# A nanobody against the head-to-tail stopper

A tryptophan is the only aromatic residue at this site on the head-to-tail stopper. It sits in a strand, on a surface shared with prolines, threonines, leucines and several charged side chains. Designs here were judged by the predicted quality of their interfaces, so every structure and outcome was computed and none was tested by experiment.

Target sequence: MLTNVSGKTEPLFTRDGRPGTDSYGEPTDRLEWDTDRVPLRRARLERGPSIVRELEGMTLAEDEAVLIVLRRWEPNPASVRVETDRDVWTLTSTPIVRVSLASGTHSVAKLKRLKVTS

The starting binder was a nanobody of 119 residues: QVQLVESGGGLVQAGGSLRLSCTASGRISDDYIFAWFRQAPGKEREFLATVIWGSGSTYYMDSVKGRFTISRDKGKNTVYLQMDSLKPEDTAVYYCTAFDIVEEDLLYWGQGTQVTVSS

Folding the sequences together gives this model.
């Protein structure tokens, strides 16, 4: 298990998933995830445990995080993962898009850690 | 374990409406994500719409946005797909799926319900 004390600046990525299909075109019981991931730019991950002002003071557990994307970002939560160099996260909310006169449009989503990678 | 049963499919004229239901049996936690898919003969399965069981948040693919509405009723353990302004290209078998965040690689599938839209 890796611990990253500087995780606030780490690169972020997304990976898309699709329903799986066998060689006969029948659905499988699995999602199939893209082999390549895509950089998620202009975004930061706020890892728990913490209190997050962007979510009206919501408390985050250790396996929770808030993702803040500095644009309108509205992915299908069933078919996207958010990844770092050390862990994989899934959305537990659809992003809330907010508009501020001072900072413009941003999107906020709550995440749960799915697994740790090495 | 979750078992899913879809219903509400059938034959409808173009421009018509149908409401599909997906009733889940078993324990459903707030971490479940429900989705509707469809598959026409000779085509790949297509995501349509998603609802997060706990939050009720929804998502729609562009191909159905504005025509289809996904919703859930926790009291009935049921997810709905209201389909309006149906077109012949909406003809397919429609599937409800459920997925537990913890077991994200495993999808629970229903048996599917046929929707046929006549021109």

Residues are numbered sequentially along each chain, without an antibody numbering scheme. In the starting model, the binder's CDR2 lay against the target's Pro75 to Pro77 and Thr92 to Thr94. CDR3 ran along target residues Asp29 to Trp33 and reached Arg81, CDR1 formed a salt bridge with the target's Lys112, and the framework covered target prolines Pro19 and Pro27. A script chose the mutations and applied each trial to the running best.

## The base of CDR3 and the target's Ala78

Trial 1 made F99R in CDR3, and predicted affinity rose sharply. The binder's Phe99 had rested against the target's Leu31. Arginine kept that contact and added a hydrogen bond to the backbone of target Ala78. Its long aliphatic stem can lie against a leucine while its tip donates to a carbonyl, a pairing that probably explains the gain. Nearby, the binder's Phe47 moved from target Pro19 to Asn76. F99R was carried forward.

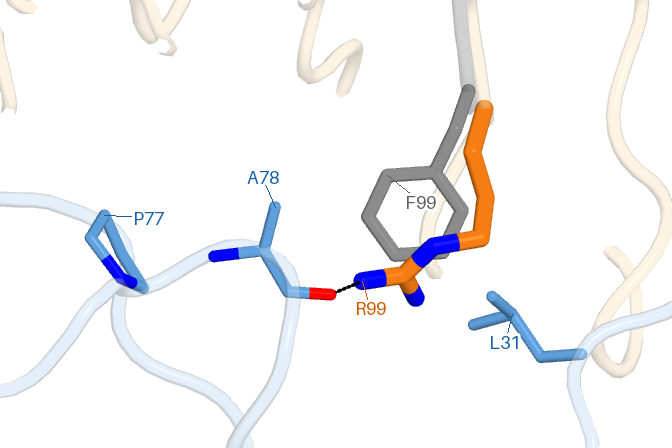
F99R beside target Leu31, Pro77 and Ala78, with the old side chain in gray, the new one in orange and target residues in blue. Each close-up shows one of several predicted models, with close polar atoms joined by dashes; the text goes by what most predictions agree on, which may be fewer bonds.

## CDR2 between the target's Pro75 and Thr94

Trial 2 combined I52F in CDR2 with D100N in CDR3, and the design ranked better. The binder's Ile52 had touched the target's Pro77, Thr92 and Ser93, and the larger phenylalanine reached Leu91 as well. Binder Thr58 also gained a backbone hydrogen bond to target Thr94, and binder Val102 met target Leu114. Position 100 had no lasting contact before or after. Fuller packing by the ring is a plausible cause, although this trial could not separate it from the removal of a negative charge. Both mutations entered the running best.

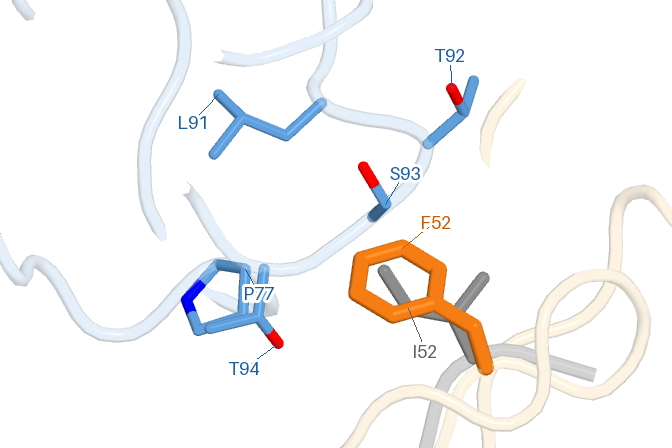
I52F among target Pro77, Leu91, Thr92, Ser93 and Thr94.

With Y59F in CDR2 and L107Y in CDR3, trial 3 saw computed binding go down. Phenylalanine preserved the contacts of the binder's Tyr59 with target Pro75, Asn76 and Pro77. More changed at binder position 107, where tyrosine picked up target Arg30 but lost the leucine's contact with Pro19 and its backbone hydrogen bond with Asp29. The binder's Asp105 also lost its backbone bond with target Leu31. This suggests that a bulkier residue disturbed the pairing of the two main chains, though the missing hydroxyl at position 59 may have contributed. Neither mutation was kept.

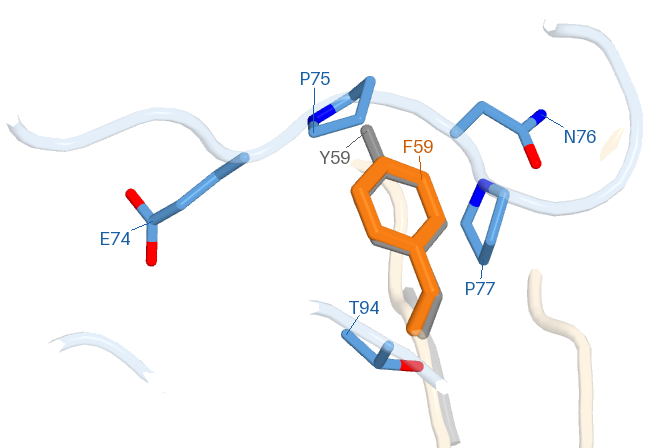
Y59F beside target Glu74, Pro75, Asn76, Pro77 and Thr94.

Trial 4 paired T50V with Y59A, both in CDR2, and ranked far worse. Valine, similar in shape to the binder's Thr50, still touched target Pro77 and Ala78. Alanine at position 59 kept Pro77 but no longer reached Pro75 or Asn76, and binder Thr58 lost its bond to target Thr94. Aromatic faces stack well against proline, so removing the ring was the likelier cause, but the two mutations were not separated. The pair was discarded.

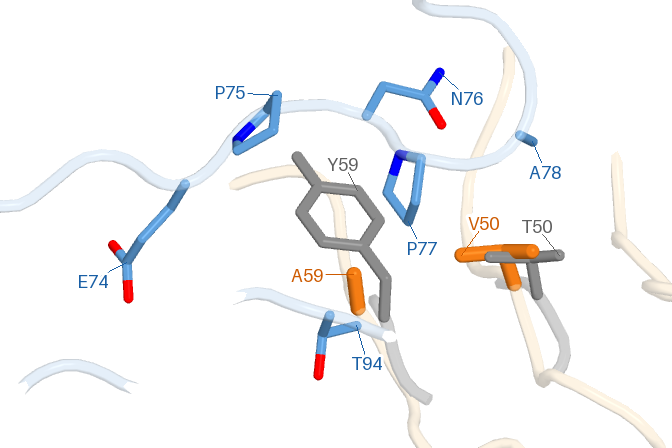
Y59A and T50V with target Glu74, Pro75, Asn76, Pro77, Ala78 and Thr94.

## The CDR2 and CDR3 contact patches

In trial 5, F52A in CDR2 and E104P in CDR3 were computed to be strongly unfavorable. The variant could not be placed reliably on the target, leaving no new contacts to read. In the running best, binder Phe52 had covered target Pro77 and Leu91 to Ser93, while binder Glu104 had formed a salt bridge with target Arg30. Alanine removed the ring, and proline removed the charge while restricting the backbone. Either could have done harm, and both were dropped.

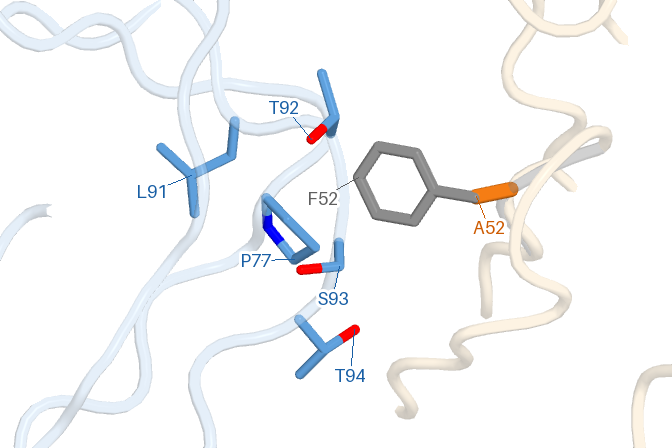
F52A laid onto the earlier design's pose, with target Pro77, Leu91, Thr92, Ser93 and Thr94.

Trial 6 introduced T50K in CDR2 and D105Y in CDR3, and predicted affinity fell steeply. Again, no dependable binding arrangement emerged. The binder's Asp105 had paired backbones with target Leu31, hydrogen-bonded to Trp33 and formed a salt bridge with Arg81. Tyrosine cannot supply that charge, and lysine may have been too long for the place of binder Thr50 against target Pro77 and Ala78. The blame could not be divided, and the running best stood.

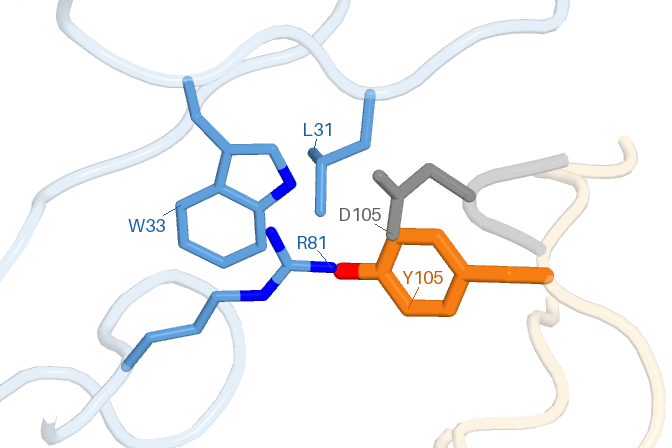
D105Y laid onto the earlier design's pose, with target Leu31, Trp33 and Arg81.

The mutations of trial 7, F52S in CDR2 and L106F in CDR3, were expected to reduce affinity. Serine traded the broad packing of binder Phe52 for a hydrogen bond to the backbone of target Thr92. At binder position 106, phenylalanine kept the leucine's contact with target Asp29 and added Arg30. The new contacts apparently did not repay what was lost, and neither mutation was retained.

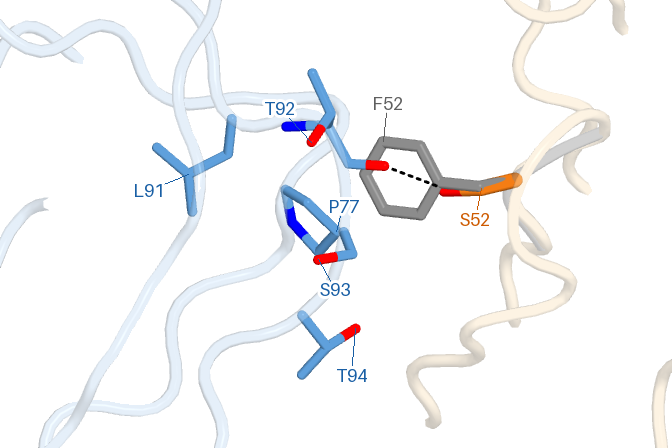
F52S near target Pro77, Leu91, Thr92, Ser93 and Thr94.

Trial 8 made V102T in CDR3, and computed binding was essentially unchanged. The binder's Val102 had touched target Lys112 and Leu114, whereas threonine touched only Lys112. Replacing a methyl with a hydroxyl keeps the shape but offers less to a leucine. That contact therefore seemed to matter little. Valine stayed in the running best.

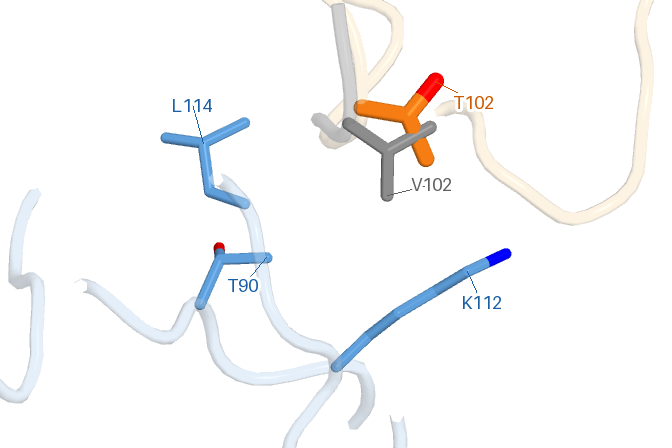
V102T beside target Thr90, Lys112 and Leu114.

Trial 9, with T58I in CDR2 and R99Y in CDR3, ranked far worse. Tyrosine stayed against target Leu31 but did not reproduce the hydrogen bond from binder Arg99 to the Ala78 backbone, despite its hydroxyl. Binder Ile58 only grazed target Thr94, where threonine had made a backbone hydrogen bond. With polar links lost in both loops, neither mutation could be singled out, and both were set aside.

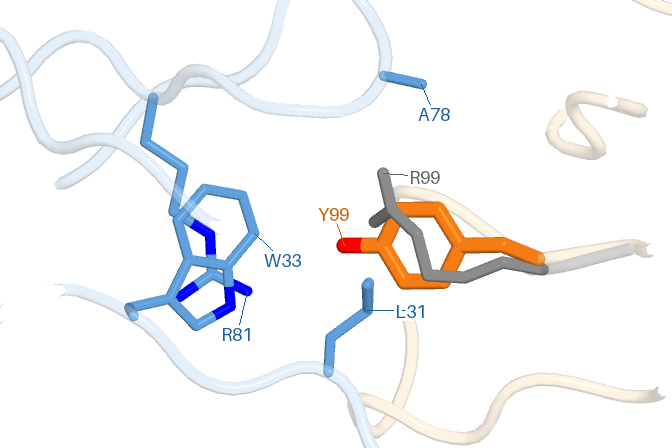
R99Y with target Leu31, Trp33, Ala78 and Arg81.

## CDR2 along the target's Leu91 to Thr94

Trial 10 tested F52S alone, and predicted affinity fell. As in trial 7, the binder's serine bonded to the backbone of target Thr92 and gave up the ring's packing against Pro77 and Leu91 to Ser93. Binder Ile33 now touched target Pro77, but binder Glu104 lost its salt bridge with target Arg30. Serine was thus enough to cause a decline without L106F, which suggests that covering this patch was worth more than hydrogen-bonding to it. Phe52 was retained.

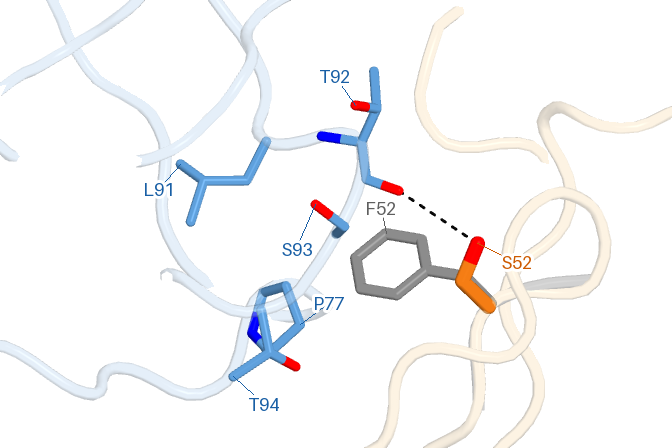
F52S with target Pro77, Leu91, Thr92, Ser93 and Thr94.

For trial 11, D31S in CDR1 joined S57N in CDR2, and the pair was computed to be unfavorable. The binder's Asp31 had formed a salt bridge with target Lys112, while serine found no steady partner. Binder Ser57 had hydrogen-bonded to both the backbone and the side chain of target Thr94, but asparagine merely brushed Ser93 and Thr94. The neighboring bond from binder Thr58 disappeared too. Either mutation could account for the decline, and neither was adopted.

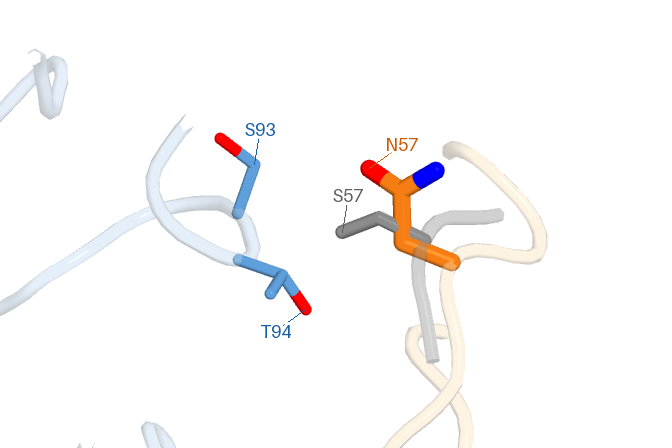
S57N beside target Ser93 and Thr94.

Trial 12 made F52M and Y59H in CDR2, and computed binding went down sharply. The binder's Met52 kept target Thr92 and Ser93 but lost Pro77 and Leu91. Histidine preserved the contacts of binder Tyr59 and added a hydrogen bond to the backbone of target Pro75. The contacts hint that a flexible hydrophobic chain was a poor substitute for the flat ring of Phe52, although the smaller, more polar histidine may have shared the cost. The running best was unchanged.

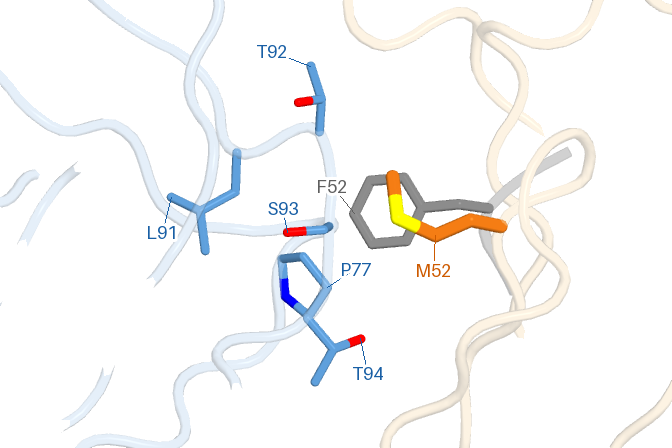
F52M among target Pro77, Leu91, Thr92, Ser93 and Thr94.

F52I and Y59N, the CDR2 mutations of trial 13, were expected to reduce affinity greatly. The prediction gave no trustworthy placement of the binder. Isoleucine at position 52 had been compatible with a bound model earlier, when Tyr59 was present. Removing both rings from the target's Pro77 may have left too little packing to hold the loop. Both mutations were rejected.

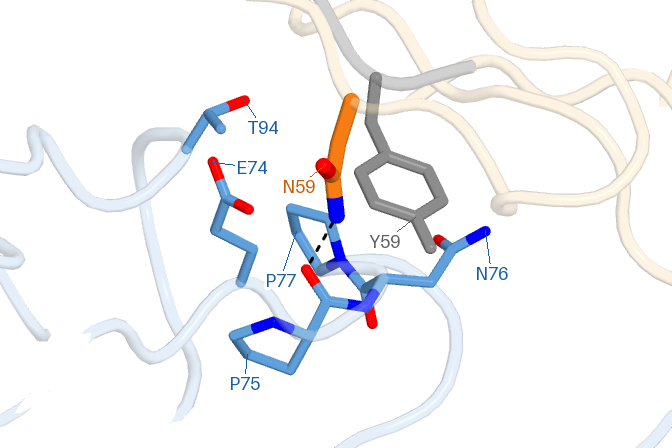
Y59N laid onto the earlier design's pose, with target Glu74, Pro75, Asn76, Pro77 and Thr94.

Trial 14 changed only S57D in CDR2 and ranked far worse. Like asparagine, aspartate lost the hydrogen bonds of binder Ser57 to target Thr94 and made only glancing contact there and at Ser93. Binder Glu104 also lost its salt bridge with target Arg30. Both replacements are larger than serine, so the position seemed to need a small hydroxyl. Aspartate also cannot donate to a backbone carbonyl, which may have deepened the loss. Ser57 stayed.

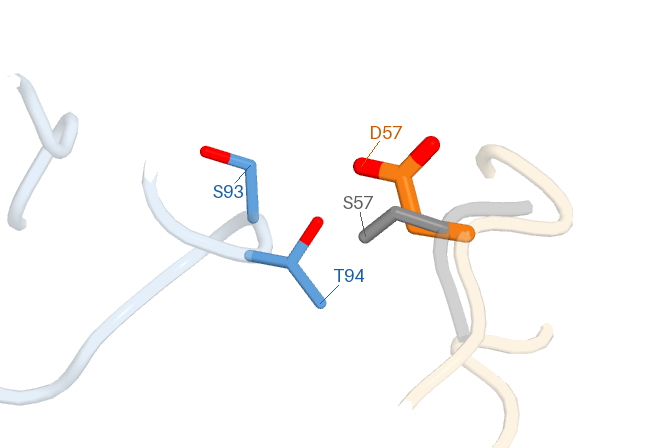
S57D next to target Ser93 and Thr94.

## The target's Pro75 to Ala78 loop and its surroundings

When trial 15 made Y59S in CDR2, predicted affinity fell. The binder's serine hydrogen-bonded to the backbone of target Pro75 and still touched Pro77, but it lost the tyrosine's packing against Pro75 and Asn76. Binder Asp31 also lost its salt bridge with target Lys112. This single mutation supported the inference that the loop favored a broad ring over a small polar group. Tyr59 was kept.

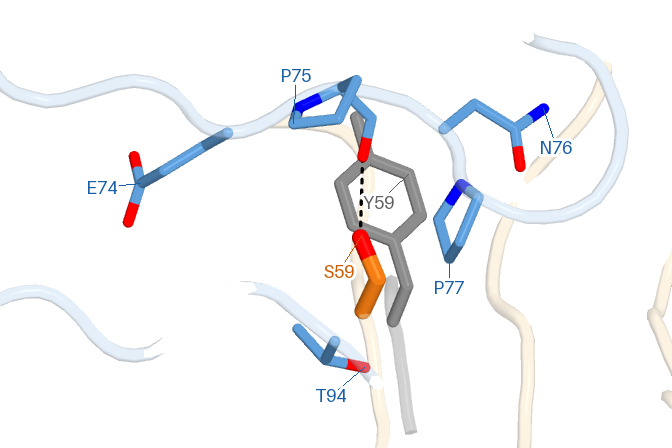
Y59S beside target Glu74, Pro75, Asn76, Pro77 and Thr94.

Trial 16 combined T50F in CDR2 with D105E in CDR3, and computed binding went down steeply. No reliable complex was predicted. Phenylalanine may have crowded target Pro77 and Ala78, where binder Thr50 had fitted. Glutamate kept the charge of binder Asp105, but its extra methylene could have misaligned the bonds to target Trp33 and Arg81. As in trial 6, both positions changed together, so these explanations remained tentative. The pair was dropped.

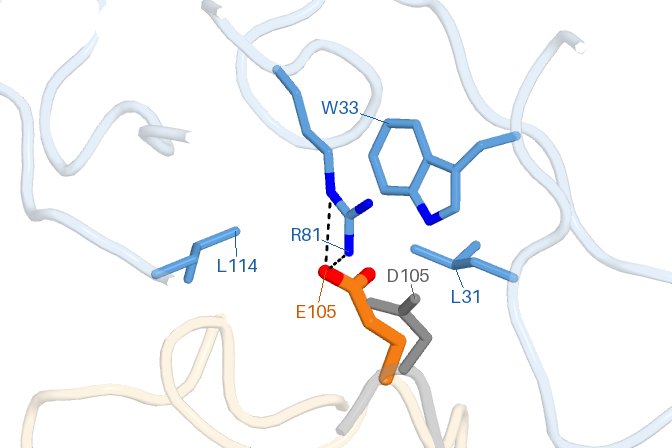
D105E laid onto the earlier design's pose, with target Leu31, Trp33, Arg81 and Leu114.

In trial 17, R99F restored the starting residue in CDR3 and was computed to be strongly unfavorable. The binder's phenylalanine touched target Leu31 and Ala78 but could not hydrogen-bond to the Ala78 backbone. Binder Asp105 lost its packing against target Trp33, as it had in trial 9. Together with trial 1, this indicated that nonpolar contact alone was not enough here. Arg99 remained.

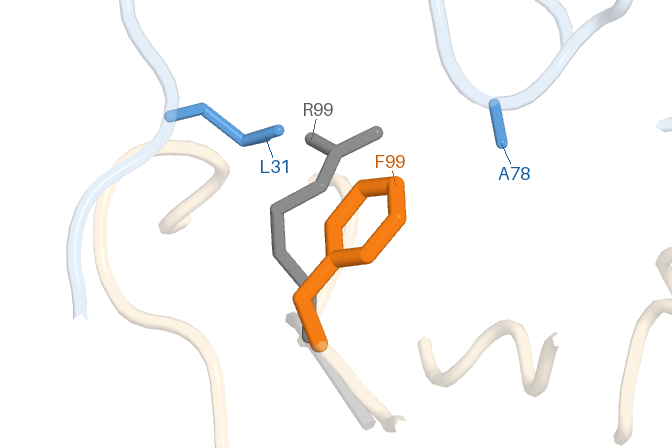
R99F with target Leu31 and Ala78.

Trial 18 made F52A alone in CDR2, and the design ranked far worse. Where binder Phe52 had spanned target Pro77 and Leu91 to Ser93, alanine scarcely reached Thr92. Binder Ile33 made contact with target Pro77 without making up the loss. Alanine offers neither the ring's surface nor serine's hydrogen bond, which may be why it fared worse than serine. It could also have accounted for trial 5 without E104P. The mutation was not kept.

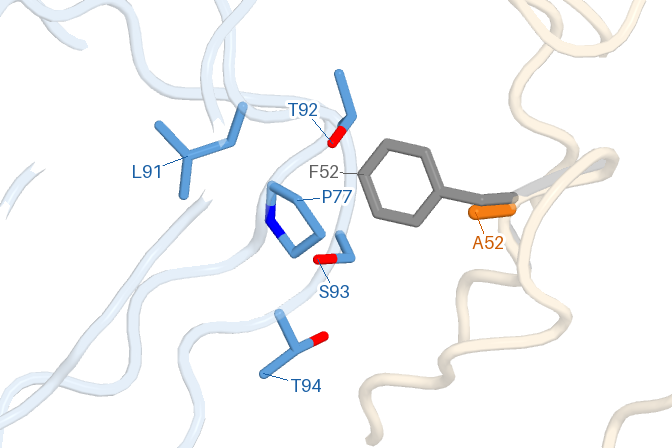
F52A near target Pro77, Leu91, Thr92, Ser93 and Thr94.

## What the target wants from a binder

The best design overall came from trial 2 and carried I52F, F99R and D100N. It ranked far better than the start, and its interface was predicted with confidence.

Final sequence: QVQLVESGGGLVQAGGSLRLSCTASGRISDDYIFAWFRQAPGKEREFLATVFWGSGSTYYMDSVKGRFTISRDKGKNTVYLQMDSLKPEDTAVYYCTARNIVEEDLLYWGQGTQVTVSS

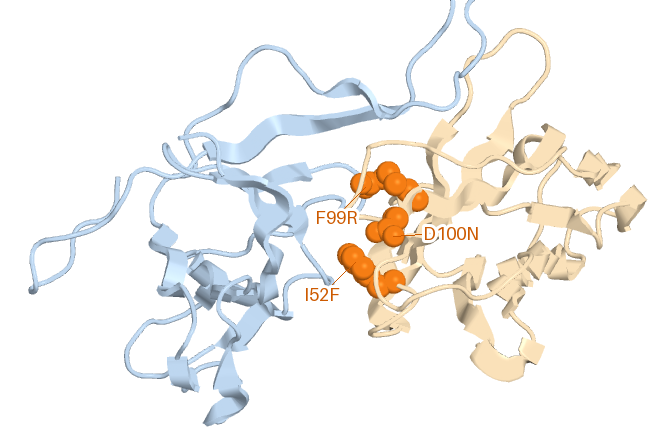
The whole final complex, with the target in pale blue, the binder in pale orange and the side chains that differ from the start as orange spheres.

The predictions most clearly favored four binder residues, each tested by single mutations. Arg99 lay against target Leu31 while donating a hydrogen bond to the Ala78 backbone. Phe52 spread an aromatic ring over target Pro77 and Leu91 to Ser93, and Tyr59 covered target Pro75 to Pro77. Ser57 supplied a small hydroxyl for target Thr94.

Less certainly, since they changed only in pairs, the predictions favored a compact residue at binder position 50, Asp105 facing target Trp33 and Arg81, and Leu107 pairing backbones with target Asp29. The same caution applies to binder Thr58 and to the salt bridges of binder Asp31 and Glu104. Position 102 tolerated threonine, and the contribution of Asn100 was never isolated.

The changes to avoid, by these predictions, were an aromatic residue in place of Arg99, a larger or acidic residue in place of Ser57, and a small side chain in place of either CDR2 ring, even when it gained a hydrogen bond.